# Editing a minibinder against a YlxR family protein

The target is a YlxR family protein from Eubacteriales.

Target sequence: MTLRQVPQRTCVGCRGTFPQKQLLRIAAKGPGGVSLDLTQKMPGRGAYLCYSEECLEKAKKRQSLQRALRCPLPEIIWIEIDQAVKSAHKREE

Starting binder sequence: QPSFAEVKKRAIRKARNALREKKFKDPYEAKQYLYNLIRNEFSRLLERGDLTDRERRELLDYLAEAFRYVYRLFQRMMRRERRRRQ

Predicted structure:
Amino acid sequence: MTLRQVPQRTCVGCRGTFPQKQLLRIAAKGPGGVSLDLTQKMPGRGAYLCYSEECLEKAKKRQSLQRALRCPLPEIIWIEIDQAVKSAHKREE
Amino acid sequence: QPSFAEVKKRAIRKARNALREKKFKDPYEAKQYLYNLIRNEFSRLLERGDLTDRERRELLDYLAEAFRYVYRLFQRMMRRERRRRQ
């Protein structure tokens, strides 16, 4: 088995560990530089979230993304995250 | 200071031009670019203090639809990529 060759990351919502490609990455490149990282290659501090509305709600309630990224998230980024999660409901391999 | 209608029209035009003119190496890069473009065009408008609650709600609904549209383009590009590999 080659599972150890696939990077693993922890969802800030459910705290589960998953292959990085299965998680939404949010990256911060300093103050005001928050962005969704759909390529998984953007520089900066990253936080990871399941493509799950349940995990998004947990992260919102606990402010887990803000703590992991060490900065506030602008409202438009929350809209991006929400749409990414809802759209990925139908995500396929 | 641009109006809501001007920002919306400009964002749509830029997204359409990007799809026509840019070659994207992979669907994730394309999706990232289009999301960034929409975010950049609307961020200043969302931070304005002069929007009514109704105008803000309409803007947020439009943004959700615009991001959903980008996702549908991404899905079409993913299907092409899978077929090309077969």
């Amino acid at each position: 088995m080659t599972l150890r060759q696939v990077p693993q990351r922890t969802c800030v919502g459910c705290r589960g560990t998953f292959p990085q490609k299965q998680l939404l990455r949010i990256a911060a490149k300093g103050p005001g530089g928050v962005s969704l990282d759909l390529t998984q290659k953007m520089p900066g501090r990253g936080a990871y979230l399941c493509y799950s509305e349940e995990c998004l709600e947990k992260a919102k309630k606990r402010q887990s993304l803000q703590r992991a990224l060490r900065c506030p998230l602008p409202e438009i980024i929350w809209i991006e995250i929400d749409q990414a999660v809802k759209s990925a409901h139908k995500r396929e391999e | 200071q641009p109006s809501f209608a001007e920002v919306k029209k400009r964002a749509i035009r830029k997204a359409r031009n990007a799809l026509r003119e840019k070659k994207f190496k992979d669907p994730y890069e394309a999706k990232q670019y289009l999301y960034n473009l929409i975010r950049n065009e609307f961020s200043r408008l969302l931070e304005r203090g002069d929007l009514t609650d109704r105008e803000r709600r309409e803007l947020l609904d439009y943004l959700a639809e615009a991001f959903r549209y980008v996702y549908r383009l991404f899905q079409r590009m993913m299907r092409r990529e899978r077929r090309r590999r077969q």

All structures here, and every verdict on whether an edit helps or hurts binding, are computed predictions that no experiment has checked.

## 1. Glutamine 32 to leucine, tyrosine 71 to aspartate

With these two edits, the binder ranks far worse than the starting design, our first template. In the template, Gln32 on binder helix 2 hydrogen-bonds to the backbone of target Leu36 and Leu38 and rests against Thr39. Tyr71, on helix 3, only grazes target Ser87 and Lys90. The variant cannot be placed reliably. Leucine's side chain forms no hydrogen bonds, making it a plausible culprit, but the edits are not separated here.

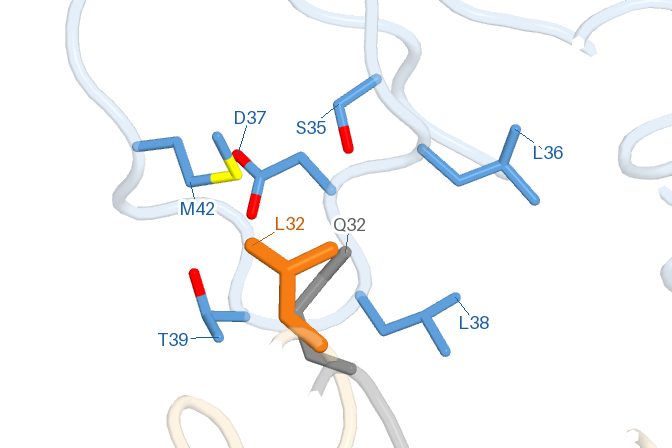
Glutamine 32 to leucine near target Leu36, Leu38 and Thr39, with the old side chain gray, the new one orange and target residues blue. In every panel, a dashed line is a polar contact in that particular model; some don't hold up in repeat predictions, and the text doesn't count them.

## 2. Glutamine 32 to arginine

The predicted effect is strongly negative, and no dependable binding arrangement emerges. Arginine can donate hydrogen bonds, but it is longer than glutamine and charged. The target backbone at Leu36 and Leu38 may need the shorter amide, which both donates and accepts.

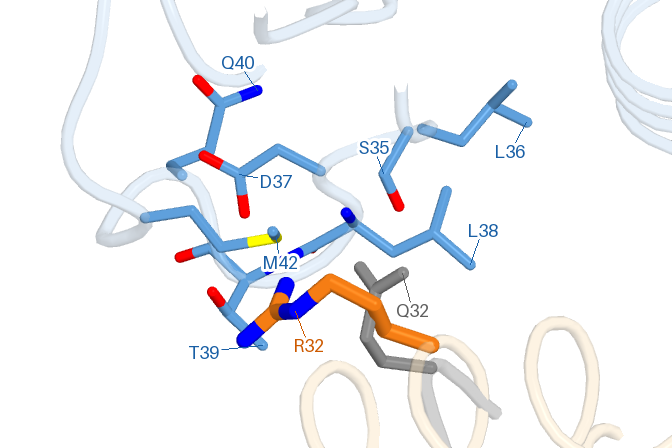
Glutamine 32 to arginine, overlaid on the template's pose beside target Leu36, Leu38 and Thr39.

## 3. Leucine 19 to valine, alanine 64 to serine

This pair is inferior by the score. Binder Leu19, on helix 1, has no consistent contact with the target, while Ala64, on helix 3, sits against target Gln83. The variant's placement is uncertain, so contacts offer no explanation. Valine and serine both favor helices less than the residues they replace, which could contribute.

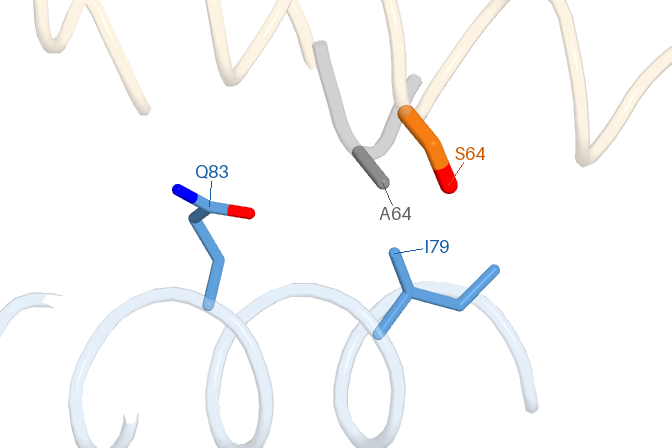
Alanine 64 to serine, with target Ile79 and Gln83.

## 4. Leucine 63 to arginine, tyrosine 71 to leucine

Together these edits are predicted to be highly deleterious. Binder Leu63 lies against target Ile76 and Ile79, whereas Tyr71 is peripheral. No trustworthy complex is obtained. A long, charged arginine probably suits two isoleucines poorly, though the edit at 71 may share the blame.

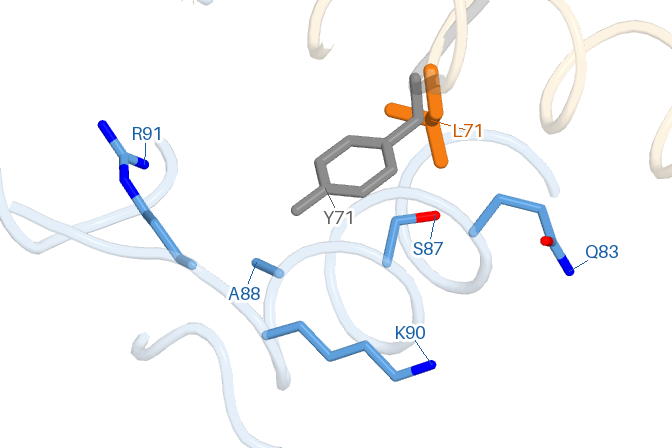
Tyrosine 71 to leucine, overlaid on the template's pose near target Ser87 and Lys90.

## 5. Arginine 39 to glutamate

The variant ranks far below the template. Arg39, on binder helix 2, touches target Ser35 and Ile76 and forms a salt bridge with Glu80. With glutamate, the model finds no convincing way to dock the binder. The likely cause is the lost positive charge, compounded by a negative one facing Glu80.

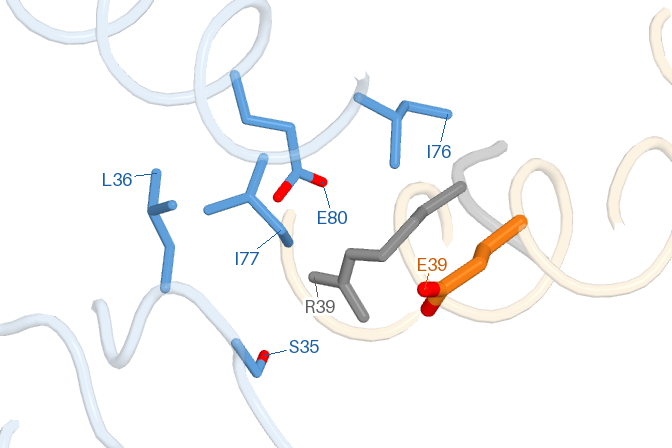
Arginine 39 to glutamate, overlaid on the template's pose by target Ser35, Ile76 and Glu80.

## 6. Tyrosine 28 to tryptophan, glutamine 32 to valine

By the score, this combination is markedly inferior. Binder Tyr28, on helix 2, only brushes target Leu38 and Thr39. Tryptophan adds bulk there, while valine removes the amide that binds the target backbone. The variant's position is unresolved, and either edit could be responsible.

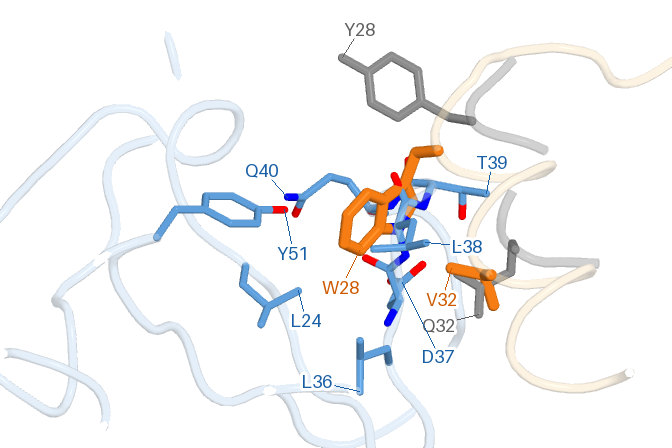
Tyrosine 28 to tryptophan and glutamine 32 to valine, overlaid on the template's pose near target Leu36, Leu38 and Thr39.

## 7. Leucine 63 to alanine

This edit is predicted to be highly beneficial. Where leucine contacts target Ile76 and Ile79, alanine makes only a glancing contact with Ile76. However, binder Leu60 and Phe67, about a helical turn to either side, both gain contact with Ile76. A smaller residue apparently lets its neighbors close around that isoleucine, so trimming a side chain can improve a fit. The Ala63 variant becomes the template.

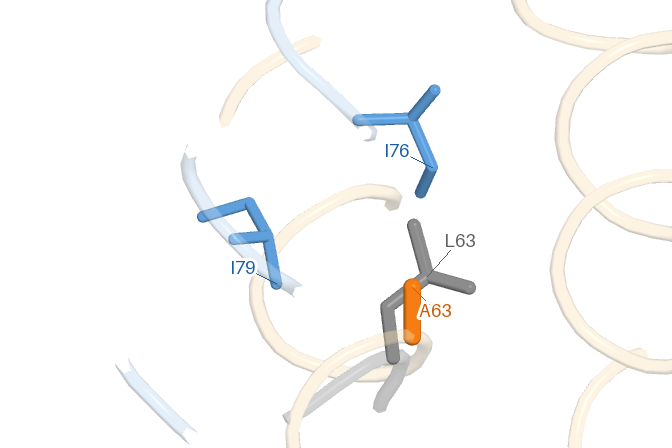
Leucine 63 to alanine, with target Ile76 and Ile79.

## 8. Tyrosine 28 to phenylalanine

Removing this one hydroxyl has a large negative predicted effect, and the binder can no longer be positioned with confidence. Tyr28 has only marginal contact with target Leu38 and Thr39, so the contacts do not explain the result.

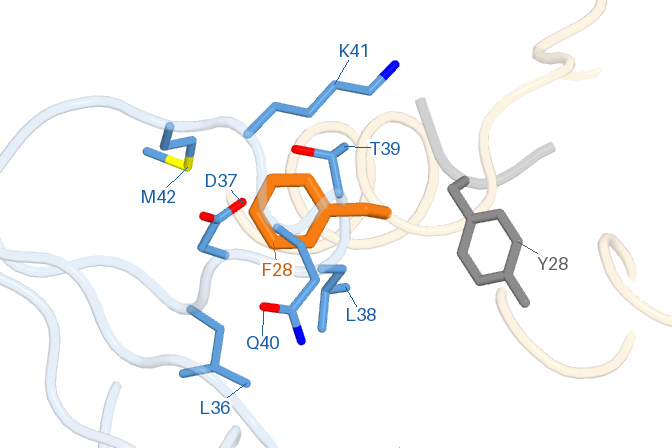
Tyrosine 28 to phenylalanine, overlaid on the template's pose beside target Leu38 and Thr39.

## 9. Arginine 39 to histidine

Histidine ranks much worse. In this template, binder Arg39 hydrogen-bonds to target Ser35, leans on Ile76 and pairs with Glu80. The variant yields no reliable complex. Histidine is shorter and mostly neutral, so it probably cannot maintain these links.

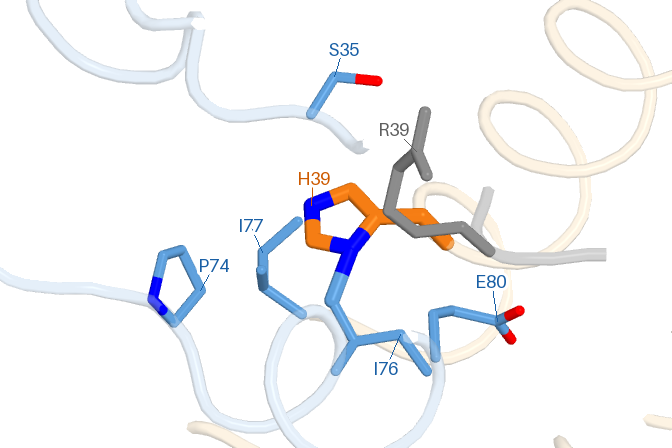
Arginine 39 to histidine, with target Ser35, Ile76 and Glu80.

## 10. Glutamine 32 to leucine, leucine 46 to phenylalanine

The double edit is far inferior by the score. Binder Gln32 again gives up its hydrogen bonds to target Leu36 and Leu38, while Leu46, on helix 2 against target Ile76, becomes a larger aromatic residue. Lost bonds and crowding are both possible, but the modelled placement is too uncertain to distinguish them.

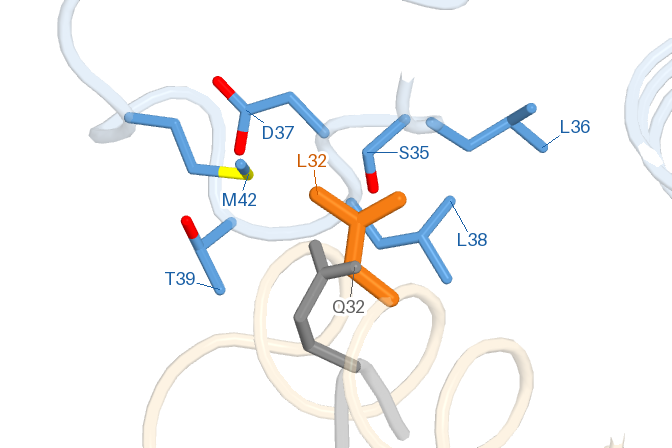
Glutamine 32 to leucine, overlaid on the template's pose near target Leu36, Leu38 and Thr39.

## 11. Arginine 39 to glutamine

The prediction is strongly deleterious, with no well-defined binding mode. Glutamine can form hydrogen bonds but no salt bridge with target Glu80. Together with glutamate and histidine, it suggests that polarity alone is insufficient and that this position needs arginine's reach and positive charge.

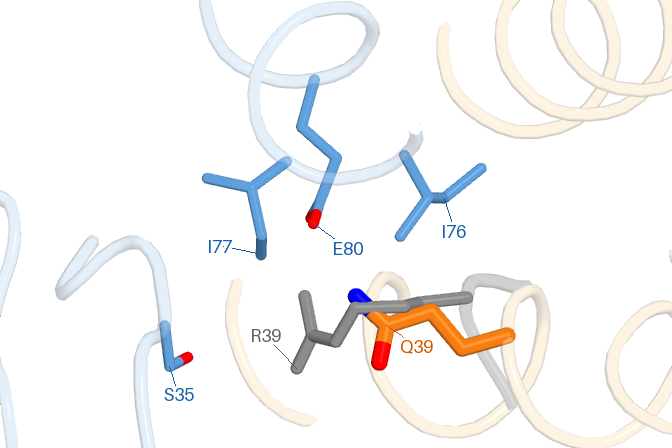
Arginine 39 to glutamine, overlaid on the template's pose by target Ser35, Ile76 and Glu80.

## 12. Tyrosine 35 to arginine, tyrosine 71 to glutamate

The pair ranks better than the template. On binder helix 2, Tyr35 contacts target Leu38, whereas Arg35 lies against Glu80 and forms a salt bridge with it. At 71, tyrosine's contact with target Ser87 dwindles to a light touch from glutamate.

Elsewhere, binder Asn36 gains a hydrogen bond to target Ser35, and Ala64 swaps its packing against Gln83 for a backbone hydrogen bond to it. Binder Arg56 loses its salt bridge to Glu75, and Phe67 loses contact with Ile79. A second arginine on Glu80 is an appealing explanation for the gain, but neither edit is tested alone. Both enter the template.

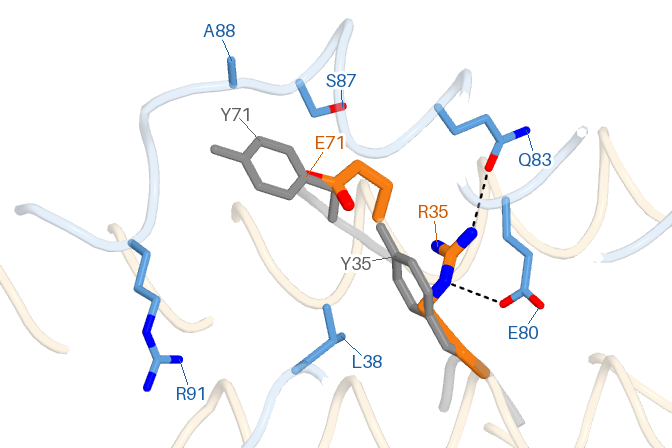
Tyrosine 35 to arginine and tyrosine 71 to glutamate, with target Leu38, Glu80 and Ser87.

## 13. Leucine 60 to methionine

The predicted effect is negative and large. Leu60, on binder helix 3, spans target Glu75, Ile76 and Ile79. Methionine keeps Glu75 and Ile79 but loses Ile76, and the return of the salt bridge between binder Arg56 and Glu75 does not compensate. Leucine's branched shape seems better suited to covering both isoleucines.

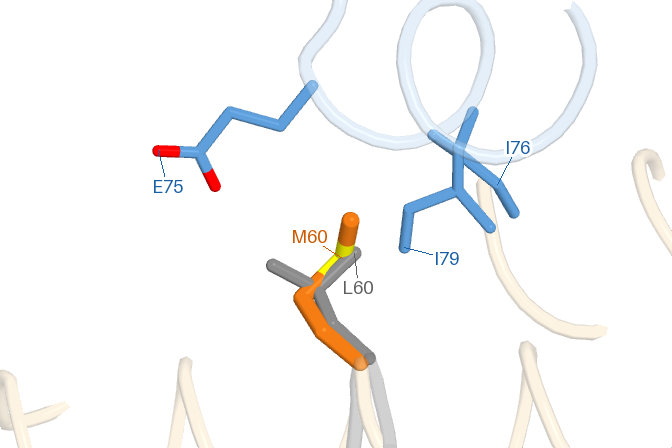
Leucine 60 to methionine, with target Glu75, Ile76 and Ile79.

## 14. Leucine 60 to asparagine

Asparagine ranks far worse than leucine. The binder adopts a different pose, with Asn60 touching target Pro74 and Ile76 and hydrogen-bonding to the backbone of Glu75 and Ile76. Its contact with Ile79 is gone. Like methionine, it covers only one of the two isoleucines, and the new polar bonds appear to be a poor substitute.

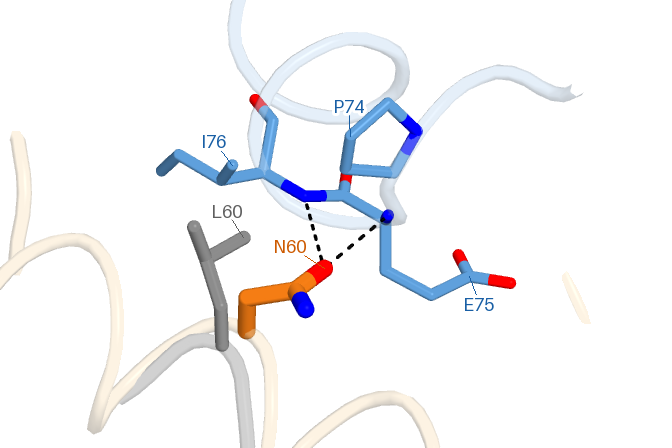
Leucine 60 to asparagine near target Pro74, Glu75 and Ile76, with the template overlaid on the variant's pose.

## 15. Glutamine 32 to histidine

This edit is predicted to be deleterious. Binder Gln32 hydrogen-bonds to the backbone of target Leu36 and Leu38 and contacts Asp37, Leu38 and Thr39. Histidine keeps only the Leu36 bond and rests on Thr39 and Met42. Binder Asn36 and Arg39 also lose their hydrogen bonds to target Ser35. The ring seems to imitate only half of the amide's role, which may explain a penalty milder than arginine's at this position.

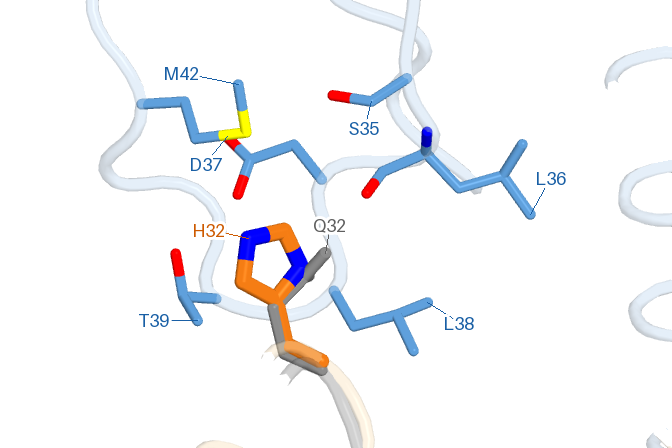
Glutamine 32 to histidine, with target Leu36, Leu38, Thr39 and Met42.

## 16. Alanine 64 to tyrosine

Tyrosine is superior by the score. Binder Ala64 offers a backbone hydrogen bond to target Gln83, while Tyr64 lies along Ile79, Asp82 and Gln83. Binder Phe67 also gains contact with Gln83. The ring probably covers a stretch of target helix that alanine cannot reach, with a hydroxyl compatible with the partly polar surface. Tyr64 joins the template.

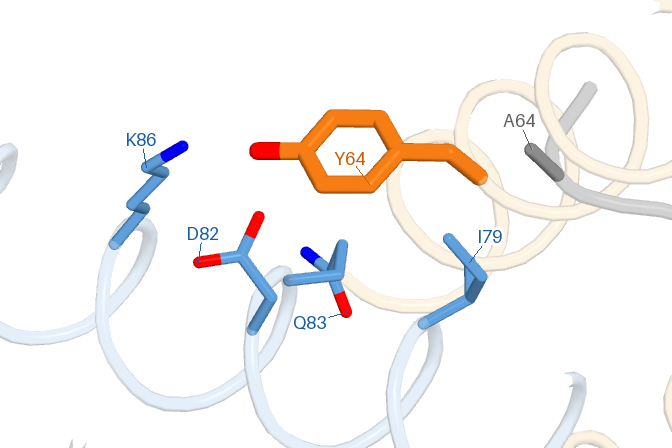
Alanine 64 to tyrosine, with target Ile79, Asp82 and Gln83.

## 17. Glutamine 32 to leucine, tyrosine 64 to alanine

These edits have a strongly negative predicted effect. Binder Leu32 touches only target Met42, giving up both hydrogen bonds to the backbone. Ala64 recovers its backbone bond to Gln83 but loses tyrosine's broad contact.

Binder Ala63 gains contact with Ile76, but Arg35 and Arg39 lose their hydrogen bonds to Gln83 and Ser35, respectively, and Phe67 parts from Gln83. Undoing the tyrosine is already expected to cost something, so the whole drop cannot be assigned to Leu32. The template is unchanged.

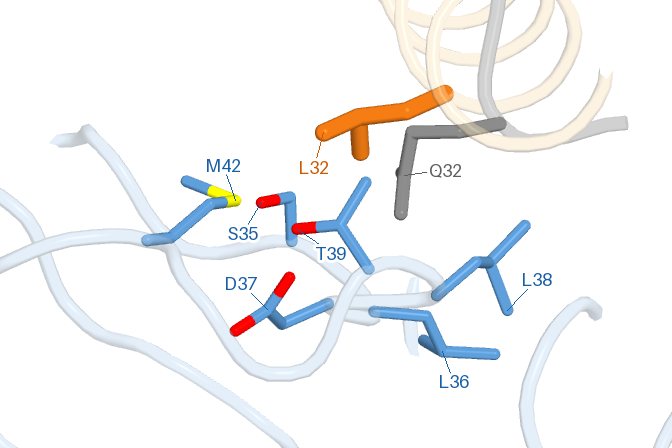
Glutamine 32 to leucine, with target Leu36, Leu38 and Met42.

## The best design and what the target wants

The best design comes from trial 16 and carries Arg35, Ala63, Tyr64 and Glu71. It ranks far better than the starting binder, and its interface is predicted with confidence.

Final binder sequence: QPSFAEVKKRAIRKARNALREKKFKDPYEAKQYLRNLIRNEFSRLLERGDLTDRERRELLDYAYEAFRYVERLFQRMMRRERRRRQ

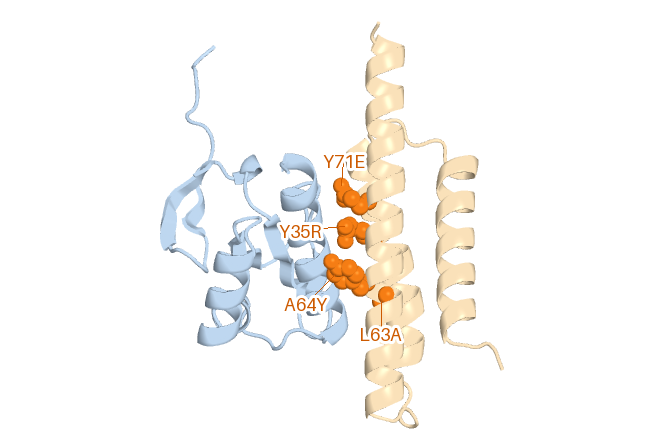
The whole final complex, with the target pale blue, the binder pale orange and side chains that differ from the start as orange spheres.

On binder helix 2, the predictions favor glutamine at 32, bonded to the backbone of target Leu36 and Leu38, and arginine at 39, linking Ser35 and Glu80. Every variant replacing either ranks worse. Arg35 adds a second salt bridge to Glu80 and a hydrogen bond to Gln83, although its benefit is seen only together with Glu71.

On helix 3, they favor a shaped, nonpolar fit around target Ile76 and Ile79: leucine at 60, a small alanine at 63 and tyrosine at 64, extending to Asp82 and Gln83. Binder Leu46 and Phe67 also cover Ile76, while Lys31 meets Leu38 and Arg56 pairs with Glu75, though none of these four is tested alone.

The predictions argue against losing the amide at 32 or the charge at 39, against methionine or asparagine at 60, and against bulk at 63. They also favor keeping Tyr28, despite how little it touches the target.